The target is a putative pterin-4-alpha-carbinolamine dehydratase from Actinomycetota.

Target sequence: MRRGWRTRGTRSDYLSDALAVLGGWTQDGVQLKRVLLCDDSQHADLTERIKVAADTLHVRPQINRTDGHTQILLGTPDGDPITDGDVTLAARIEDAYRTVVGPH

Starting nanobody, numbered sequentially along the chain: QVKLEESGGGLVQAGRSLRLSCAASEHNLDDLSMGWFRQAPGKERESVAVIRWYSGRTSYADSVKGRFTISRDNAKKTLYLQMNSLKPEDTAVYYCAALSVSPGPTLSWGQGTQVTVSS

The two are predicted to dock like this:
């Protein structure tokens, strides 16, 4: 059953607002971007954790290693709005990053 | 599912201060990312300040940096926005928001509180 207040534009605004409250993520065109400072060992651990979470959520992040940091891109280049899965994965990535990098 | 209720808005002279409060129904604010948004007449709603779960790391819109301070008091289950050196351009309805992401993202909004800054 479709809720009337969950129109396509309203849902996109809702998810964009949720991501803004989460913090740390920027929008680059139709994709969400996060850049995390970490060493090579931390990158490998983080990548594995992200892939497990992404598989569970049926989301396909792009994960790249560049210049001492891990870059993560979420969303599709075809212009689809941010999804529930994208926001959930973003939150899971923040949890994973804290676990891997932590205050050590 | 988190109930949020803003208070502390009003009419204030430019250069003065106000403190907004947001009472939350959730028992542990550390489990939430929270923020303040504002919407002026005829404008899009914009993020003003965010405080992240656990770490308490904050971020601010450029237009309010150095003037506004977000904070929370878990014992009182209350989020605050201290607004100093208010300007007429800060006139807007201010909304409290809270995000819970377990098991999935749930964003809650307050009803809003009006802040009007006279020149």
């Amino acid at each position: 059953m479709r809720r009337g207040w969950r129109t396509r534009g309203t849902r996109s605004d809702y998810l964009s607002d949720a991501l803004a409250v989460l913090g740390g993520w920027t929008q680059d065109g139709v994709q969400l971007k996060r850049v995390l400072l970490c060493d090579d060992s931390q990158h490998a651990d983080l990548t594995e954790r992200i892939k497990v979470a992404a598989d569970t959520l049926h989301v396909r992040p792009q994960i790249n290693r560049t210049d001492g940091h891990t870059q993560i891109l979420l969303g599709t280049p075809d212009g689809d709005p941010i999804t529930d899965g994208d926001v959930t994965l973003a939150a899971r990535i923040e949890d994973a990053y804290r676990t891997v990098v932590g205050p050590h | 599912q988190v109930k949020l209720e803003e208070s502390g808005g009003g009419l204030v002279q430019a250069g003065r201060s106000l403190r907004l409060s947001c009472a939350a129904s959730e028992h542990n604010l550390d489990d939430l990312s929270m923020g303040w948004f504002r919407q002026a007449p005829g404008k899009e709603r914009e993020s003003v300040a965010v405080i992240r779960w656990y770490s308490g790391r904050t971020s601010y819109a450029d237009s309010v940096k150095g003037r506004f301070t977000i904070s929370r008091d878990n014992a009182k289950k209350t989020l605050y926005l201290q607004m100093n050196s208010l300007k007429p351009e800060d006139t807007a309805v201010y909304y409290c928001a809270a995000l819970s992401v377990s098991p999935g993202p749930t964003l809650s909004w307050g009803q809003g509180t009006q802040v009007t800054v006279s020149s």

Each effect comes from comparing predicted interfaces, so structures and outcomes alike are computed rather than measured.

Round 1 makes the framework replacement V50Q, and the variant probably binds about as strongly as the starting design. Valine rests against target V21, whereas the longer, polar glutamine only grazes target A20 and V21. Elsewhere, binder Y95 picks up a contact with target W5. The valine's hydrophobic contact seems either minor or compensated, and the starting design remains the incumbent.

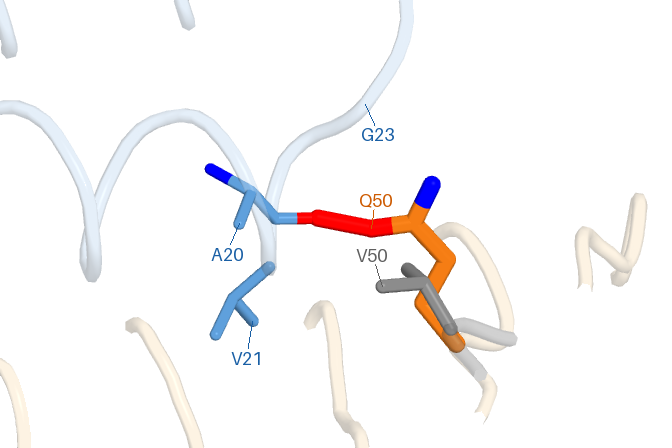
V50Q beside target A20, V21 and G23, with the old side chain in gray, the new one in orange and target residues in blue. Dashes in these pictures mark polar contacts in a single prediction; the text counts only contacts that most of the models share.

Round 2 tries L99Q+P105L in CDR3. Relative to the incumbent, the pair is predicted to weaken the association greatly. Binder L99 normally covers a hydrophobic patch formed by A18, V21 and L22 on a target helix, and P105 leans on target V87. The variant cannot be placed reliably and is dropped. A polar amide may suit that patch poorly, but this round cannot separate the replacements.

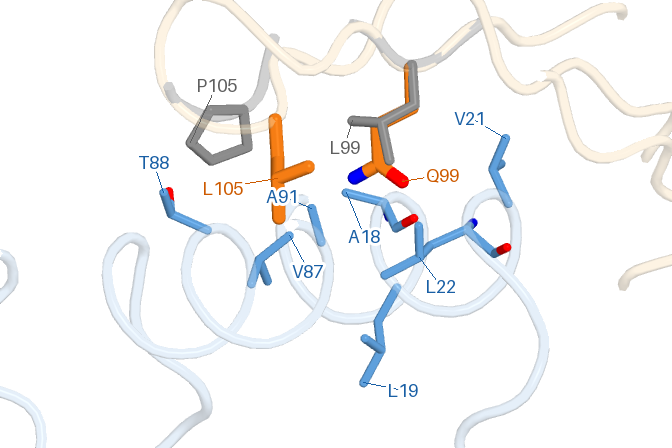
L99Q+P105L laid onto the incumbent's pose, near target A18, V21, L22 and V87.

In round 3, the CDR3 mutant G104M+L107F is predicted to be affinity-neutral. Neither residue at binder position 104 makes a lasting contact. Phenylalanine covers the same target residues as L107 (Y14, D17, A18 and V21) but lacks its backbone hydrogen bond to Y14. The binder shifts, losing the contact between its P105 and target V87 while gaining others at target D17, P103 and H104. These changes may cancel out, and the incumbent stays.

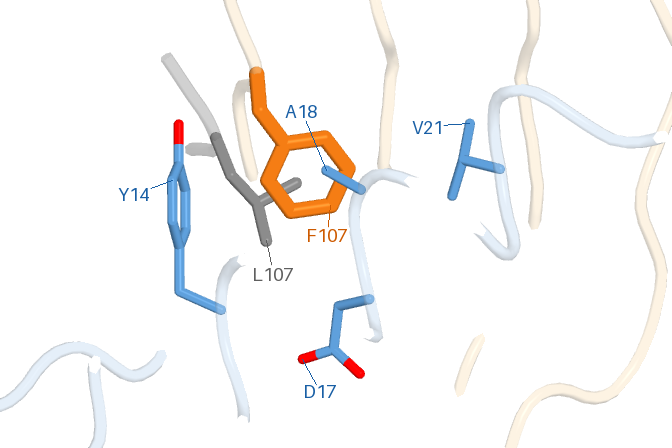
L107F against target Y14, D17, A18 and V21.

With M34I+L107R applied in round 4, binding is presumably much reduced. Binder M34, in CDR1, only brushes target V21, while L107 lies along the helix from target Y14 to V21. No dependable pose emerges, and the pair is discarded. Putting a charge where leucine covers largely nonpolar surface is a plausible cause, although M34I could also disturb the nanobody's core.

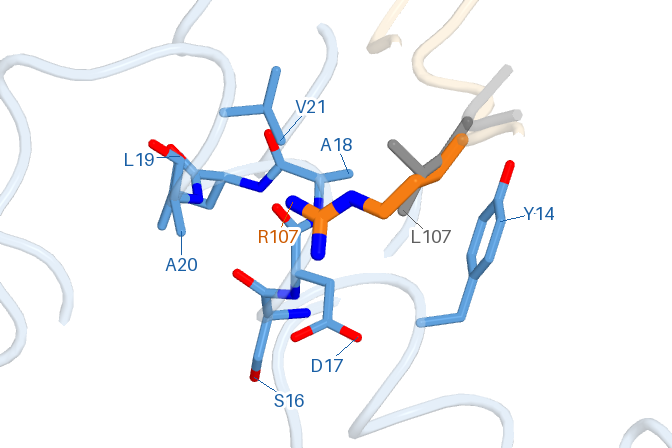
L107R laid onto the incumbent's pose, with target Y14, D17, A18 and V21.

With the CDR2 replacement R52Y in place in round 5, predicted binding is about the same as for the incumbent. Arginine forms a salt bridge with target E94 but also sits near the positive charge of target R34. Tyrosine gives up both the attraction and the repulsion and settles against target L22 and G23. The exchange appears even and is not carried forward.

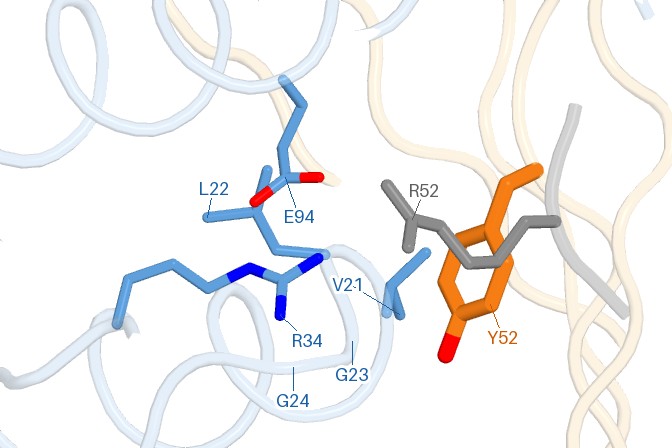
R52Y among target L22, G23, R34 and E94.

The S33L variant of round 6 probably binds far less strongly. The small CDR1 serine fits against target V21 and L22, and with leucine there the binder has no trustworthy pose. Leucine would match these hydrophobic neighbours chemically, so the likely problem is lack of room. S33 stays.

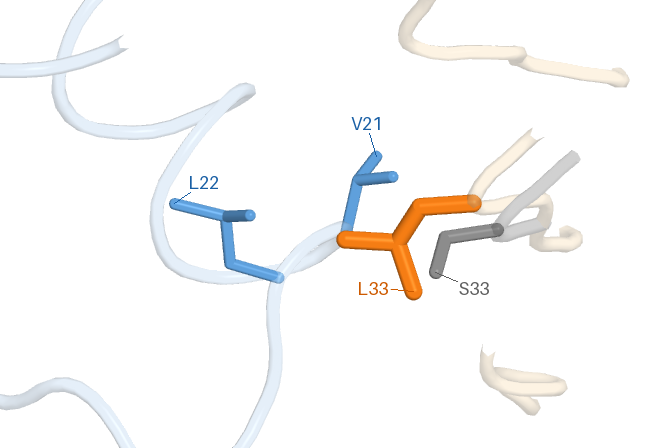
S33L next to target V21 and L22.

Round 7 tests P105L alone, which is predicted to strengthen the association relative to the incumbent. Proline and leucine both lie against target V87, so the contacts do not explain the gain. Leucine may fit the nonpolar surface more closely, or losing proline may let CDR3 relax. P105L joins the incumbent, and the result points to L99Q as the liability in round 2.

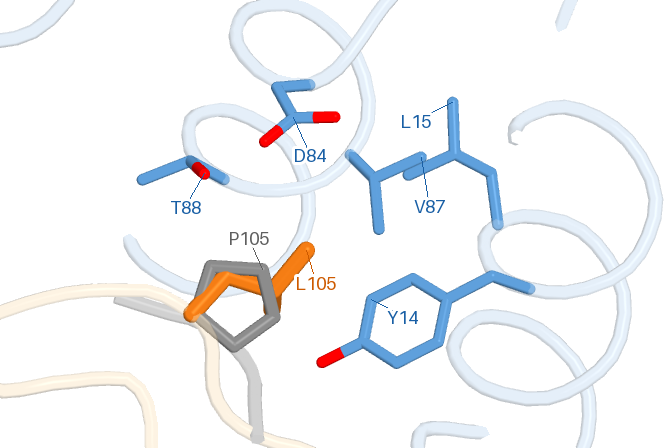
P105L near target Y14, D84, V87 and T88.

In round 8, the mutant W53R+L105Y is classed as affinity-reducing in the prediction. In CDR2, position 53 trades tryptophan's packing against target R98 for a salt bridge with target D95. Tyrosine at 105 spreads beyond target V87 to Y14, A18 and T88. Binder F37 gains a contact with target D17, while binder S33 loses a hydrogen bond to the backbone of target V21. Touching more residues need not mean a better fit. Either replacement could be responsible, and the pair is set aside.

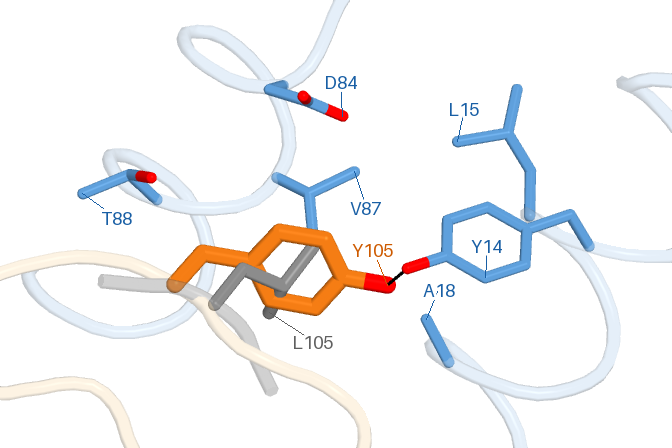
L105Y with target Y14, A18, V87 and T88.

With V50Y applied in round 9, binding is presumably reduced. Tyrosine leaves the valine's contact on target V21 and reaches the adjoining loop, touching target G23 and hydrogen bonding to the backbone of G24. Since glutamine is tolerated here with little contact, the bulk of the ring is a likelier cause than the lost packing alone. V50 is retained.

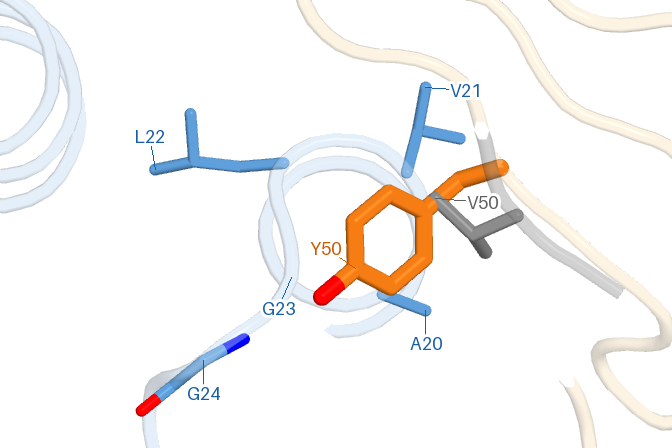
V50Y beside target V21, G23 and G24.

With L99P in place in round 10, modelled binding is far weaker than for the incumbent. The variant has no reliable placement and is rejected. Proline lacks the reach that lets leucine cover target A18, V21 and L22, and it also restricts the CDR3 backbone. Together with round 2, this suggests that the patch needs a sizeable hydrophobic side chain.

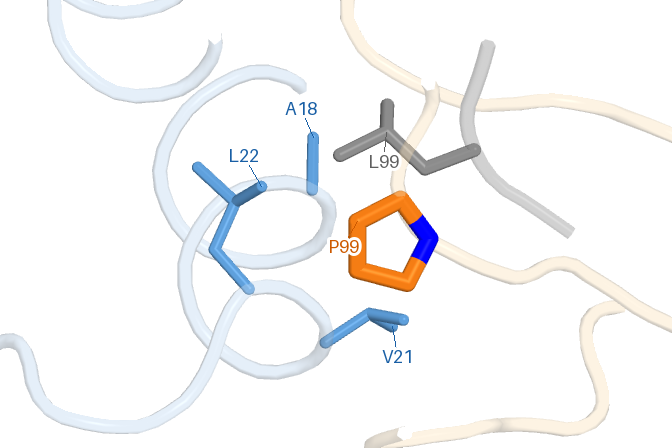
L99P facing target A18, V21 and L22.

Round 11 combines W53R+R57S in CDR2, and the variant probably binds much more strongly. Position 53 again exchanges packing on target R98 for a salt bridge with target D95, despite the like charge of target R92 nearby. S57 lies against target R98, whereas R57 has no stable partner. Binder R52, Y54 and V101 gain packing on target E94, D95 and T88 respectively, while Y54 leaves target R98 and some contacts with target V21 lapse.

The pair plausibly puts positive charge where an aspartate can answer it and removes it from the vicinity of target R98, though neither replacement is tested alone. Both enter the incumbent, and L105Y now looks the likelier burden in round 8.

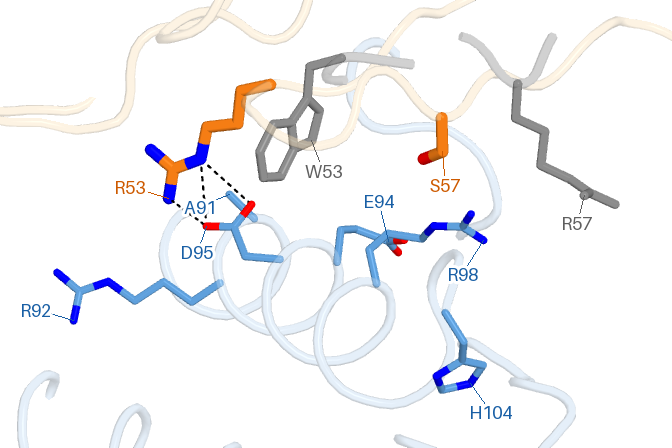
W53R+R57S with target R92, E94, D95 and R98.

Round 12 makes R52S, which is expected to weaken the association relative to the incumbent. Here R52 hydrogen bonds to the backbone of target L22 and G23 and pairs with target E94, still close to target R34. Serine holds none of these contacts. Binder S57 also leaves target R98, V101 leaves target T88, and R45 comes near the like-charged target R8. These wider changes may matter as much as the local loss, given that R52Y is tolerated in round 5. The incumbent is unchanged.

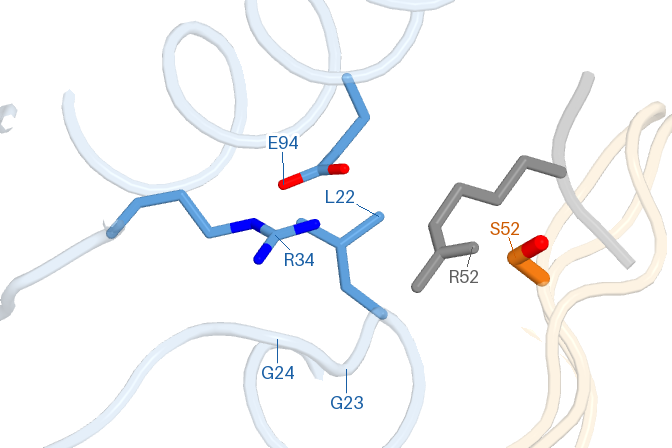
R52S near target L22, G23, R34 and E94.

For round 13, the mutant is R52E+L105W and the predicted effect is affinity-reducing. Glutamate gives up the salt bridge with target E94, instead touching target G23 and hydrogen bonding to the backbone of G24. Where L105 meets target D84 and V87, tryptophan spans Y14, L15, A18, V87 and T88. The binder moves, and its S55 and S57 come away from target R98. As in round 8, an aromatic residue at 105 may be too large, but the charge reversal confounds that reading. Neither replacement is kept.

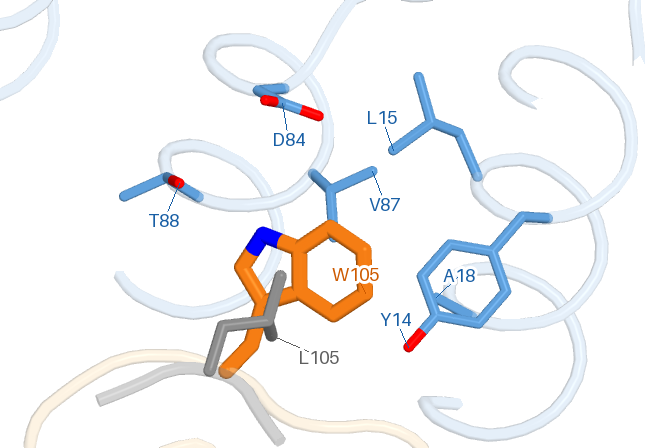
L105W with the incumbent laid onto the new pose, near target Y14, L15, A18, V87 and T88.

With R52T+V101Y applied in round 14, binding is presumably reduced by a wide margin. Threonine only skims target L22, without the arginine's polar contacts. In CDR3, V101 sits on target T88 and A91, whereas tyrosine bridges A91 and L22. The pose changes, separating binder Y54 from target D95 and binder S55 and S57 from target R98. The ring may push the binder out of position, though R52T could contribute, and the pair is dropped.

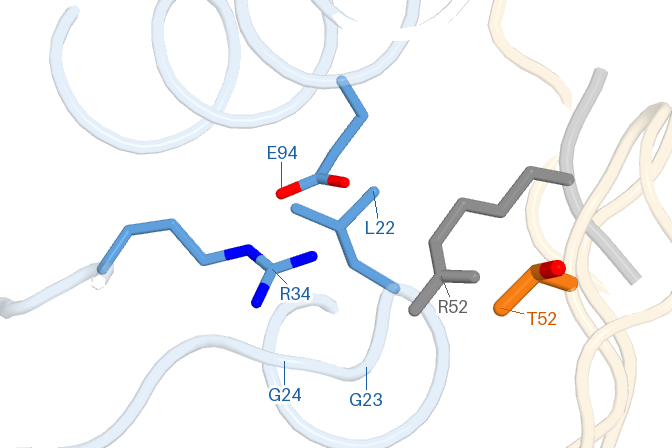
R52T beside target L22, G23, R34 and E94.

With R52A+V101T in place in round 15, computed binding is stronger than for the incumbent. Alanine has no persistent contact with the target, and threonine keeps target T88 while losing A91, so the contacts offer little explanation. Relief of the repulsion from target R34 cannot be the whole answer, because R52S removes it too. Alanine may better support the shape of CDR2, or threonine, similar to valine in size but polar, may suit target T88. The pair becomes part of the incumbent, with the credit unresolved.

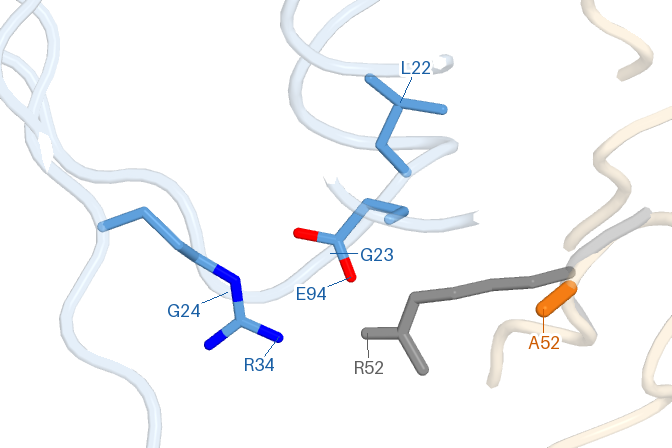
R52A with target L22, G23, R34 and E94.

The M34P+T106M variant of round 16 probably binds far less strongly. Before and after, binder position 34 only grazes target V21, and position 106 in CDR3 only grazes target Y14. Yet the binder repositions, and its S55 and S57 lose their hold on target R98, including a hydrogen bond from S57. An indirect effect seems likely, perhaps proline distorting the strand at the end of CDR1, although T106M is not ruled out. The incumbent stands.

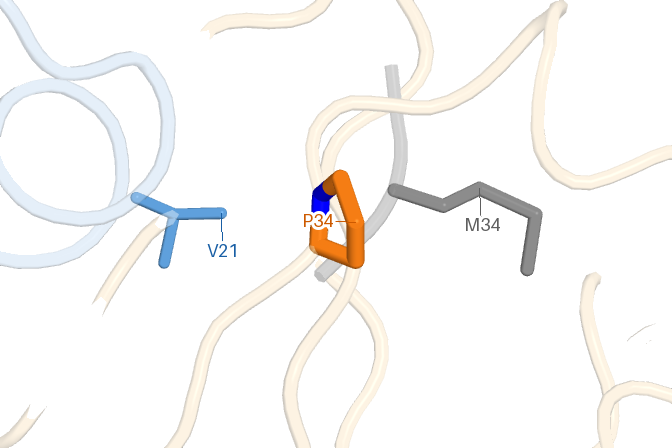
M34P near target V21.

Round 17 makes R53L, which is predicted to weaken the association sharply relative to the incumbent. Arginine forms the salt bridge with target D95, while the shorter, uncharged leucine finds no lasting partner. This single replacement supports the inference that the charge pair is a major part of the interface, and R53 stays.

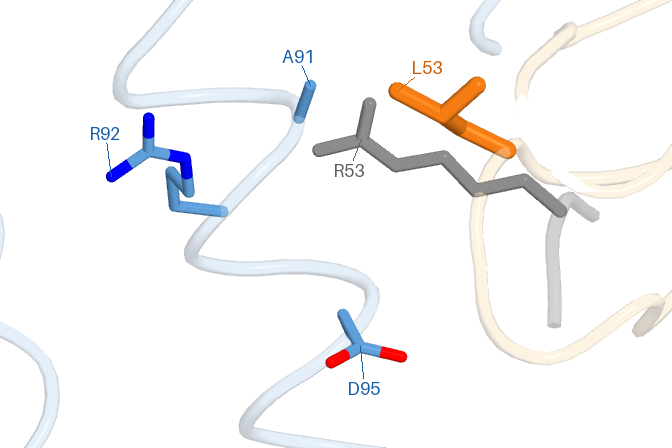
R53L near target A91, R92 and D95.

The best design overall carries R52A+W53R+R57S+V101T+P105L. It has a confidently modelled interface and is predicted to bind far more strongly than the starting nanobody.

Final sequence: QVKLEESGGGLVQAGRSLRLSCAASEHNLDDLSMGWFRQAPGKERESVAVIARYSGSTSYADSVKGRFTISRDNAKKTLYLQMNSLKPEDTAVYYCAALSTSPGLTLSWGQGTQVTVSS

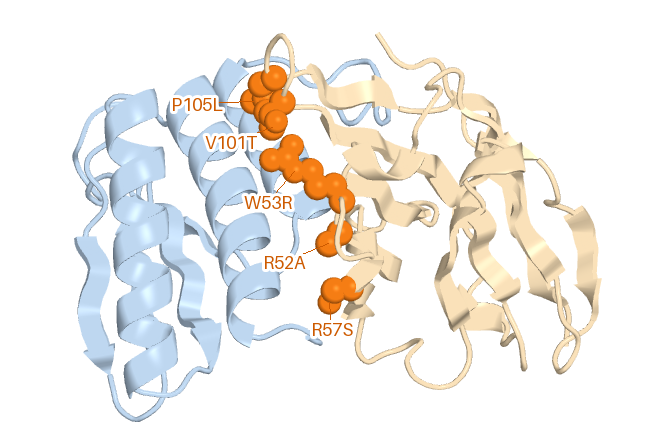
The whole final complex, with the target in pale blue, the binder in pale orange and the side chains that differ from the start as orange spheres.

The predictions favor a binder that covers the target's Y14 to L22 helix with hydrophobic side chains. Binder L99 and L107 do this from CDR3, with F37 and V50 alongside and a small residue at 33. At the edge of this patch, binder R45 pairs with target D17, and binder Y95 and W109 rest on target W5. The target's D84 to R98 stretch calls for mixed chemistry: leucine at binder 105 against D84 and V87, a compact residue such as threonine at 101 against T88, arginine at 53 and tyrosine at 54 against D95, and serines at 55 and 57 against R98. Binder position 52 depends on context, and alanine is favored there in combination with T101.

The predictions disfavor leucine at binder positions 33 and 53, tyrosine at 50, serine at 52 and proline at 99. Paired replacements also argue, less firmly, against a polar residue at 99, a charge at 107, proline at 34 and large aromatic rings at 101 or 105, even where a ring reaches more of the target.